# Editing a minibinder against a UspA domain-containing protein

The starting design is an 83-residue helical minibinder set against a UspA domain-containing protein.

Target: MIKPIFQKVLILMNGSESSVHAVQYGILMSKLYHCALKAVYVVDTATLKQLTLTKIFVIEESSEYESSLTADGNRYLGYAAELAAAKNVKIETELLHGSIWGETIRAADEFGANLILLGGSEKGEHGDSSMRVSHKRIFENAGCSVLYVKEKQVEQLYKLV

Starting design: QLSNEELKELALSINFHLKQSFKEALSSENGDYSPEQRRKLRELYGKFKEVSEEVHQPGSNYLEILRKFKEIWREQMAIKKSQ

This is the structural model for those sequences.
């Protein structure tokens, strides 16, 4: 039996519209190719640790900010689950803590992912490089294929299935 | 001590998270905030966008930008907690 090239697909969420499109793209793939899906969100504690060490944040501010990111991450993963459920697609979700690129790669390896989906840049945001460093590091260091979702009509395609 | 490039990475990270937080809070689908809270959040988002432009400029003072982002985040939380 020949196994599909994309059997397990990991999706990195970050709250942007483009990361939602990456989830929708993964759901479309699951409808067509029956691949397993996992969505992850990384609470960026690596950044937060540096903000505390440099005294830009005091410990209490760091704790509140981490809680805010955790709450955001759980909402984004909940939305990914809703999008999948609406199309009768199973999706695992996991909230992670650490560096965005390191935890994404580790989670992909643990999941046995053949593919990582990343959201493209949002239109109209001039040089929005907010996630570019993490995305570049994932592309450079992932043990599997990485796809940058830029499909302009992914939302419309998702609605039709 | 962190390099200028490391400080830039921190500033870009906060910039990204604050941007998503504002977009979610100000979304037409979001019913969590009163009209007055939304007005204040919209005004604060204007201040955020100015600092966000600075973070993308070469040679910016990223430590000062980080302090500005922290103050904006603190104001955002205060507005969200107001009744």

Structures are predicted and each edit's effect is inferred from the model's interface score; nothing is measured.

On binder helix 1, L10 and I14 cover target L51, F16 and Q20 rest on the target's N14–S16 loop, and K19, K23 and E24 pair with target E125, E122 and R75. On helix 3, L63 and L66 meet target I56, W73 lies against target F57, E61, E64 and Y65, and K70 and R74 form salt bridges with target E61. Each design is compared with the baseline, the best design so far.

## 1. L12D/I14L/H17Q/E24D

This design is superior to the start by the score. On helix 1, Q17 keeps histidine's contact with target L69 and adds a hydrogen bond to target Y65, which L14 now also reaches. D12 settles against target S130. The shorter D24 retains the salt bridge to target R75 and gains target Y76, though it stays near the target's like-charged D72. Fuller engagement of the two tyrosines may explain the gain, but no edit is isolated. All four enter the baseline.

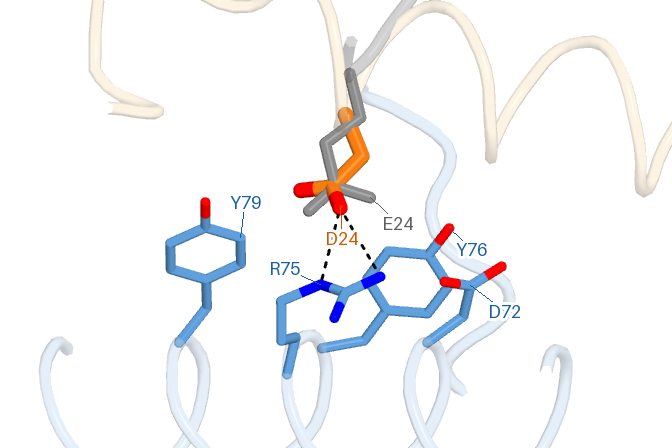
E24D beside target D72, R75 and Y76, with the old side chain gray, the new one orange and target residues blue. Only one of the repeated predictions is pictured each time, with dashes for its possible hydrogen bonds; some don't hold up in repeat predictions, and the text doesn't count them.

## 2. L18F/K70R/W73Y

By the score these edits are inferior, and they are dropped. Binder F18 packs against target Y65, R70 keeps most of lysine's contacts, and Y73 hydrogen-bonds to target E64 and the Y65 backbone. However, binder Q17 loses its hydrogen bond to Y65, and L10 leaves target L51. The new contacts may not repay those they displace.

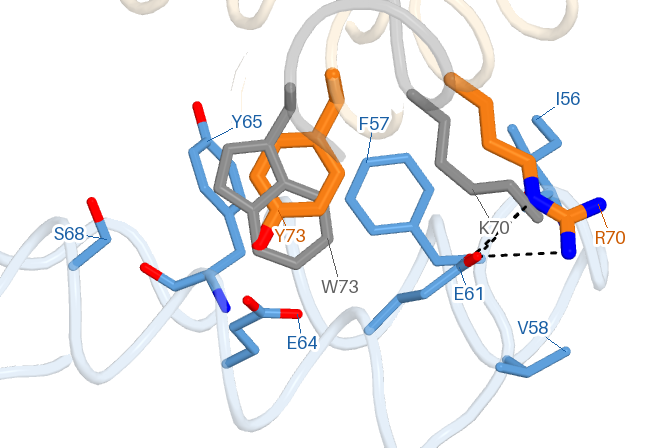
W73Y and K70R with target I56, F57, E61, E64 and Y65.

## 3. K19R/E53D/R67Y

The score is essentially level, so the baseline stands. Binder R19 loses the salt bridge to target E125, and D53 on helix 2 no longer reaches target H126. On helix 3, Y67 finds target I56 and K81 pairs with target E64. These changes may cancel, or each may matter little.

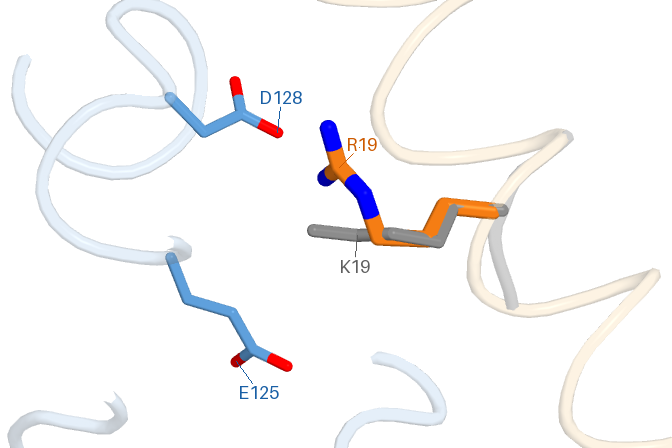
K19R with target E125 and D128.

## 4. D12A/L14I/Q20E/L66F

This design roughly ties the baseline and is not kept. Binder A12 only grazes the target loop around S130, while I14 and E20 preserve the packing of the residues they replace. The larger F66 spans target L51 as well as I56, but the extra hydrophobic coverage brings no net benefit in this combination.

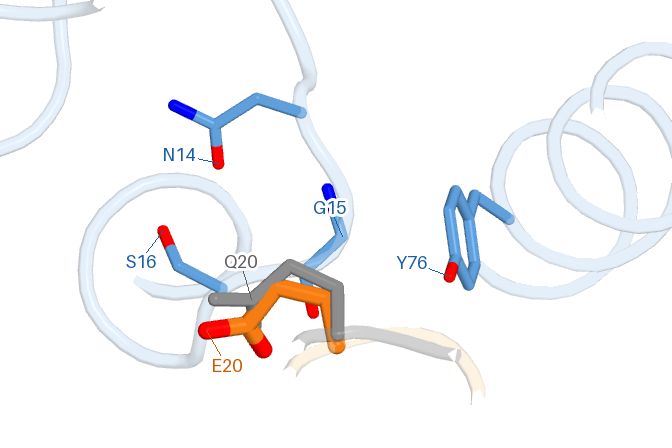
Q20E with target G15, S16 and Y76.

## 5. L18R/W73F/K81R

The result is superior by the score, and all three edits join the baseline. Where binder L18 only brushed target Y65, arginine lies against it and forms a hydrogen bond, using both its long chain and its polar tip. On helix 3, F73 keeps target E64 and Y65 and trades F57 and E61 for S68, while binder L14 picks up F57. R81 adds a salt bridge to target E64, suiting this acidic stretch. The credit cannot be divided among the edits.

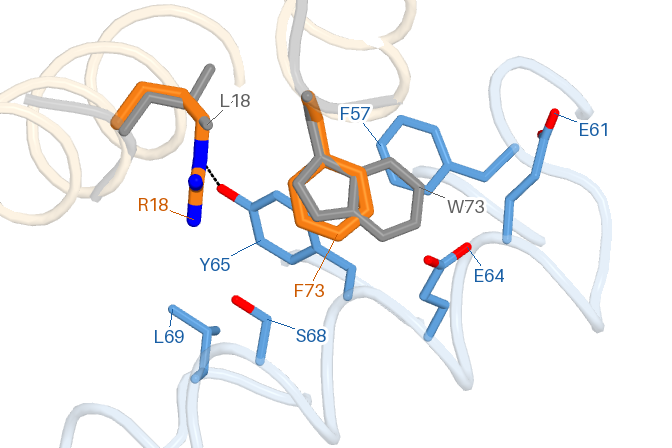
W73F and L18R with target F57, E64, Y65 and S68.

## 6. L14Y/R18L/E53S/R74N

This set is far inferior by the score and is discarded. Binder Y14 reaches target Y65, but L18 has no stable partner and Q17 also lets go of that tyrosine. Neutral N74 replaces the salt bridge to target E61 with a hydrogen bond, while position 53 stays marginal. Disrupted bonding around Y65 and the lost charge pair are both plausible causes.

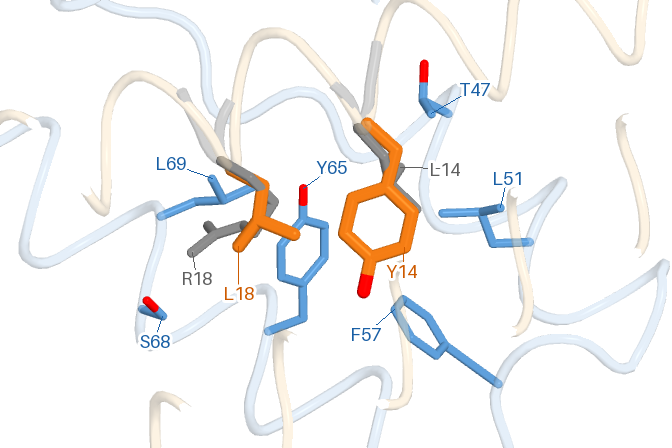
L14Y and R18L with target L51, F57 and Y65.

## 7. E9L/K19Y/K49D

The score shows no real change, and the baseline is retained. Binder L9 exchanges a salt bridge with target R137 for packing against target S129 and V133. K19, unpaired in this baseline, becomes a tyrosine resting on target H126, and binder position 49 stays out of contact. This edge of the interface appears to accept different chemistries.

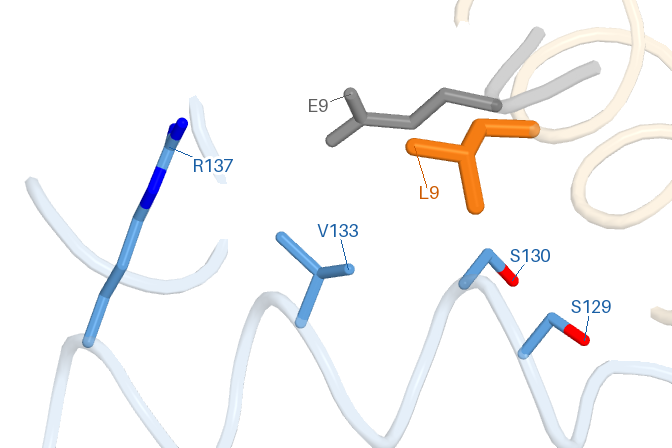
E9L with target S129, V133 and R137.

## 8. K49D/H56K/L63V/L66A

These edits score about even with the baseline and are not carried forward. On helix 3, the smaller V63 and A66 still touch target I56, although A66 cannot reach target L51. On helix 2, K56 meets target H126 and D49 has no partner. Bulk at binder positions 63 and 66 seems dispensable, unless new contacts mask a loss.

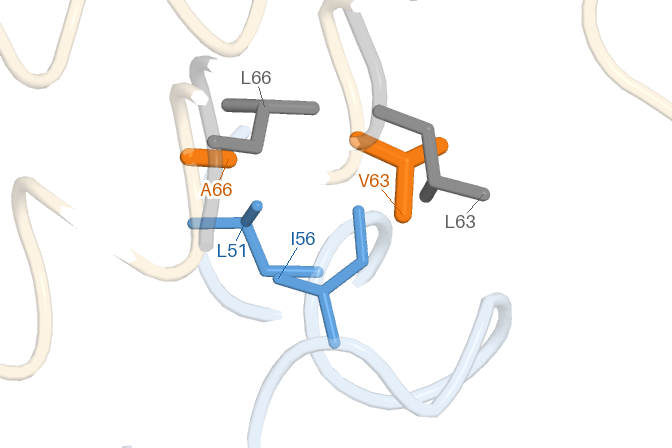
L66A and L63V with target L51 and I56.

## 9. F16V/D24A/E53G

By the score this design is markedly inferior, leaving the baseline in place. Binder V16 keeps target R132 but loses target N14, which the aromatic ring reached. A24 stays against target Y76 but cannot pair with R75. Either loss could be costly, and glycine at binder position 53 may also destabilize helix 2.

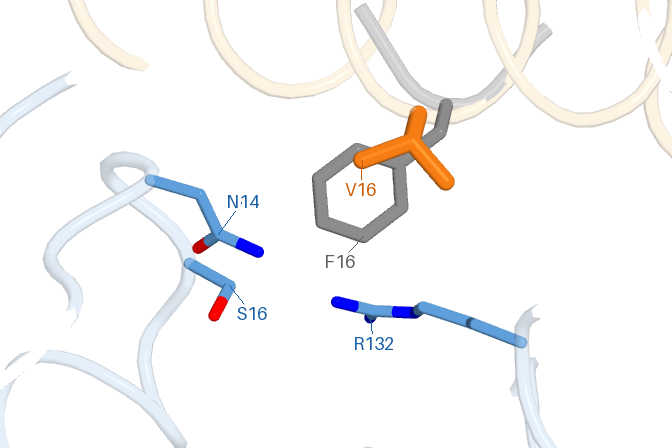
F16V with target N14, S16 and R132.

## 10. L10Y/S21T/D24N/E53K

The combination proves far inferior by the score and is set aside. Binder Y10 meets the same target residues as leucine (T47, Q50 and L51), and neither T21 nor K53 makes firm contact. N24, similar in size to aspartate but neutral, loses the salt bridge to target R75 and most contact with Y76. As in design 9, this suggests the acid matters, though binder Q17 also stops packing against target Y65.

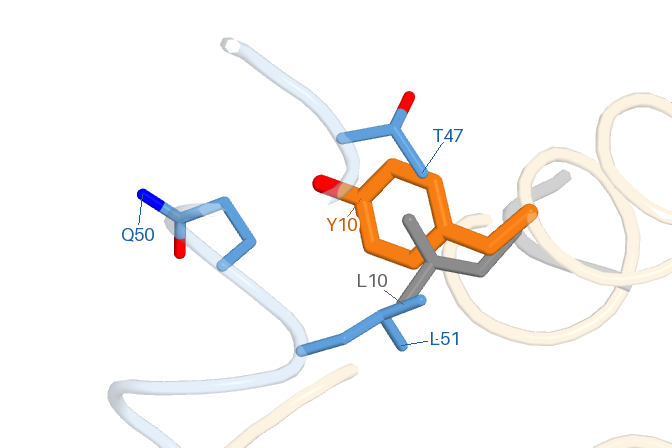
L10Y with target T47, Q50 and L51.

## 11. L7I/L14A/Q17R/R81M

This design is much inferior by the score, so none of it is kept. Binder A14 is too short to cover target L51 and F57. R17 bonds to target N14 and Y41 instead of Y65, and binder R18 loses Y65 too. M81 gives up the salt bridge to target E64, while position 7 contributes little either way. The new hydrogen bonds apparently cannot offset so many losses.

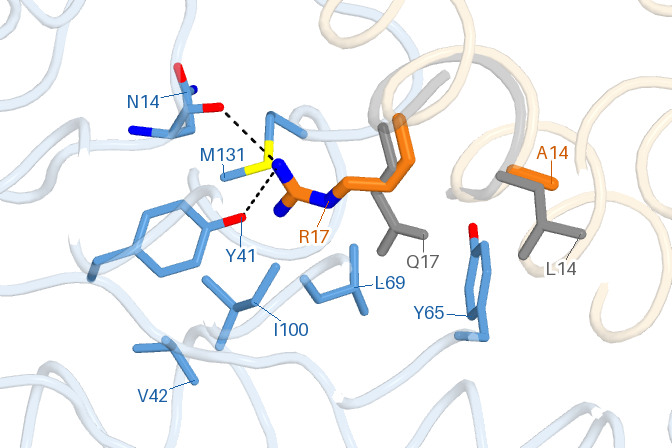
Q17R and L14A with target N14, Y41, Y65 and L69.

## 12. R18W/K23R/F73K

The score rates these edits far inferior, and the baseline holds. Binder R23 preserves the salt bridge to target E122. W18 lies against target F57 and Y65 without arginine's hydrogen bond, and binder Q17 detaches from Y65. K73 keeps only Y65 of the ring's three target partners. Added bulk at 18 seems a poor substitute for the lost hydrogen bonds and the aromatic packing at 73.

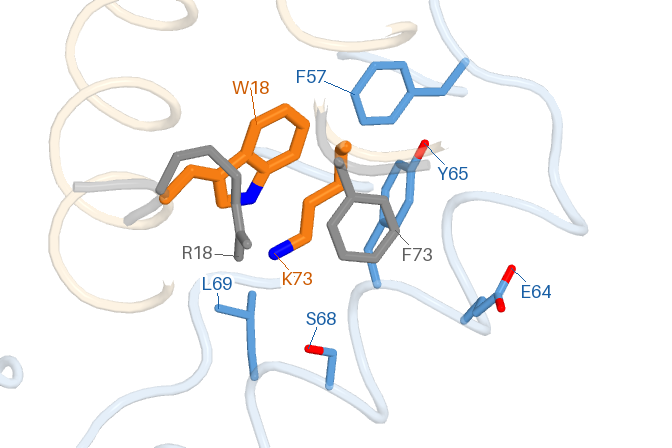
R18W and F73K with target F57, E64, Y65 and S68.

## 13. E9L/K49D/M77Q

Neither superior nor inferior by the score, this design is not adopted. Binder L9 again gives up target R137, this time with little packing in return. D49 makes no stable contact, and Q77, like methionine, only skims target E64 and S68. Together with design 7, this suggests the R137 salt bridge is optional.

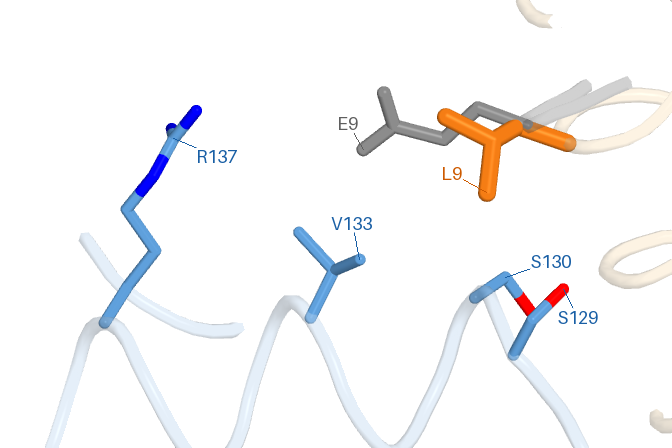
E9L with target S129, S130, V133 and R137.

## 14. E9N/F16Y/S21A/R81K

The outcome is sharply inferior by the score, and the edits are dropped. Binder Y16 adds a hydrogen bond to target N14 and shifts from target R132 to G127 and M131, while binder Q20 leaves target G15. N9 loses target R137, K81 still pairs with target E64, and A21 remains peripheral. The added hydroxyl may disturb the fit against the loops, but the contacts do not clearly explain so large a drop.

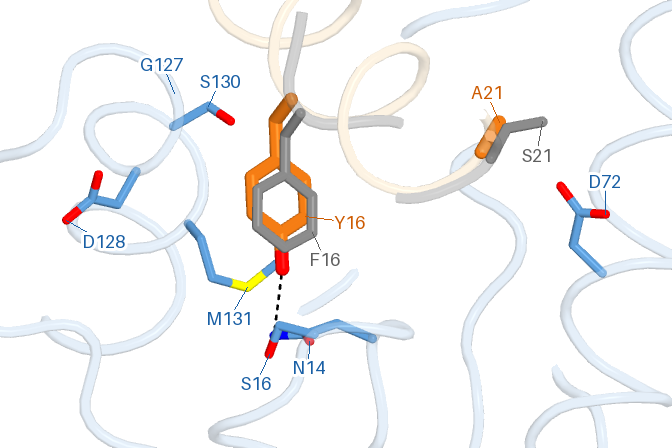
F16Y and S21A with target N14, D72, G127 and M131.

## 15. E9L/Q17W/R18Y/E53S

This design is far inferior to the baseline by the score and is not retained. Binder W17 and Y18 both lean on target Y65, but neither hydrogen-bonds to it. Binder L10 and L66 also lose target T47 and L51, respectively. E9L is tolerated in other designs and position 53 hardly meets the target, so the two bulky rings are the likelier cause.

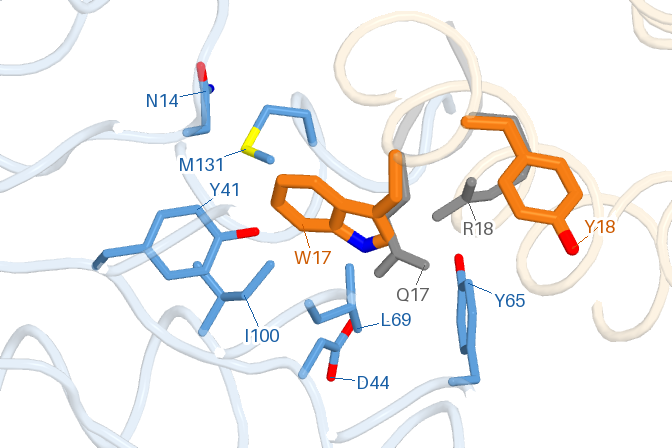
Q17W and R18Y with target Y65 and L69.

## The final design and what the target wants

Design 5 is the best overall and far superior to the start by the score. It carries L12D/I14L/H17Q/L18R/E24D/W73F/K81R, and its interface is predicted with confidence.

Final design: QLSNEELKELADSLNFQRKQSFKDALSSENGDYSPEQRRKLRELYGKFKEVSEEVHQPGSNYLEILRKFKEIFREQMAIKRSQ

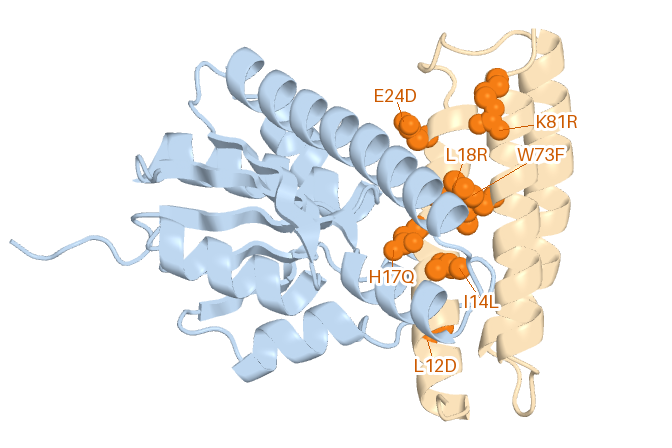
The final complex, with the target pale blue, the binder pale orange and side chains that differ from the start as orange spheres.

The predictions favor a binder that surrounds target Y65 with both packing and hydrogen bonds: flexible, polar Q17 and R18, with aromatic F73 alongside. Nearby, they favor aliphatic side chains at binder positions 10 and 14 over target L51, and phenylalanine at 16 against target N14. Smaller nonpolar residues appear acceptable at 63 and 66, facing target I56.

The favored charges are an acid at binder position 24 for target R75, and bases at 70, 74 and 81 for target E61 and E64. Binder K23 pairs with target E122, though its charge is never removed. Binder positions 9, 19 and 49 look permissive.

The predictions disfavor large rings at binder positions 17 and 18, alanine or tyrosine at 14, valine or tyrosine at 16, a neutral residue at 24, and lysine at 73. Because the edits come in groups, each preference is an inference. The most consistent warning is that every design that loses the hydrogen bond from binder position 17 to target Y65 is inferior by the score.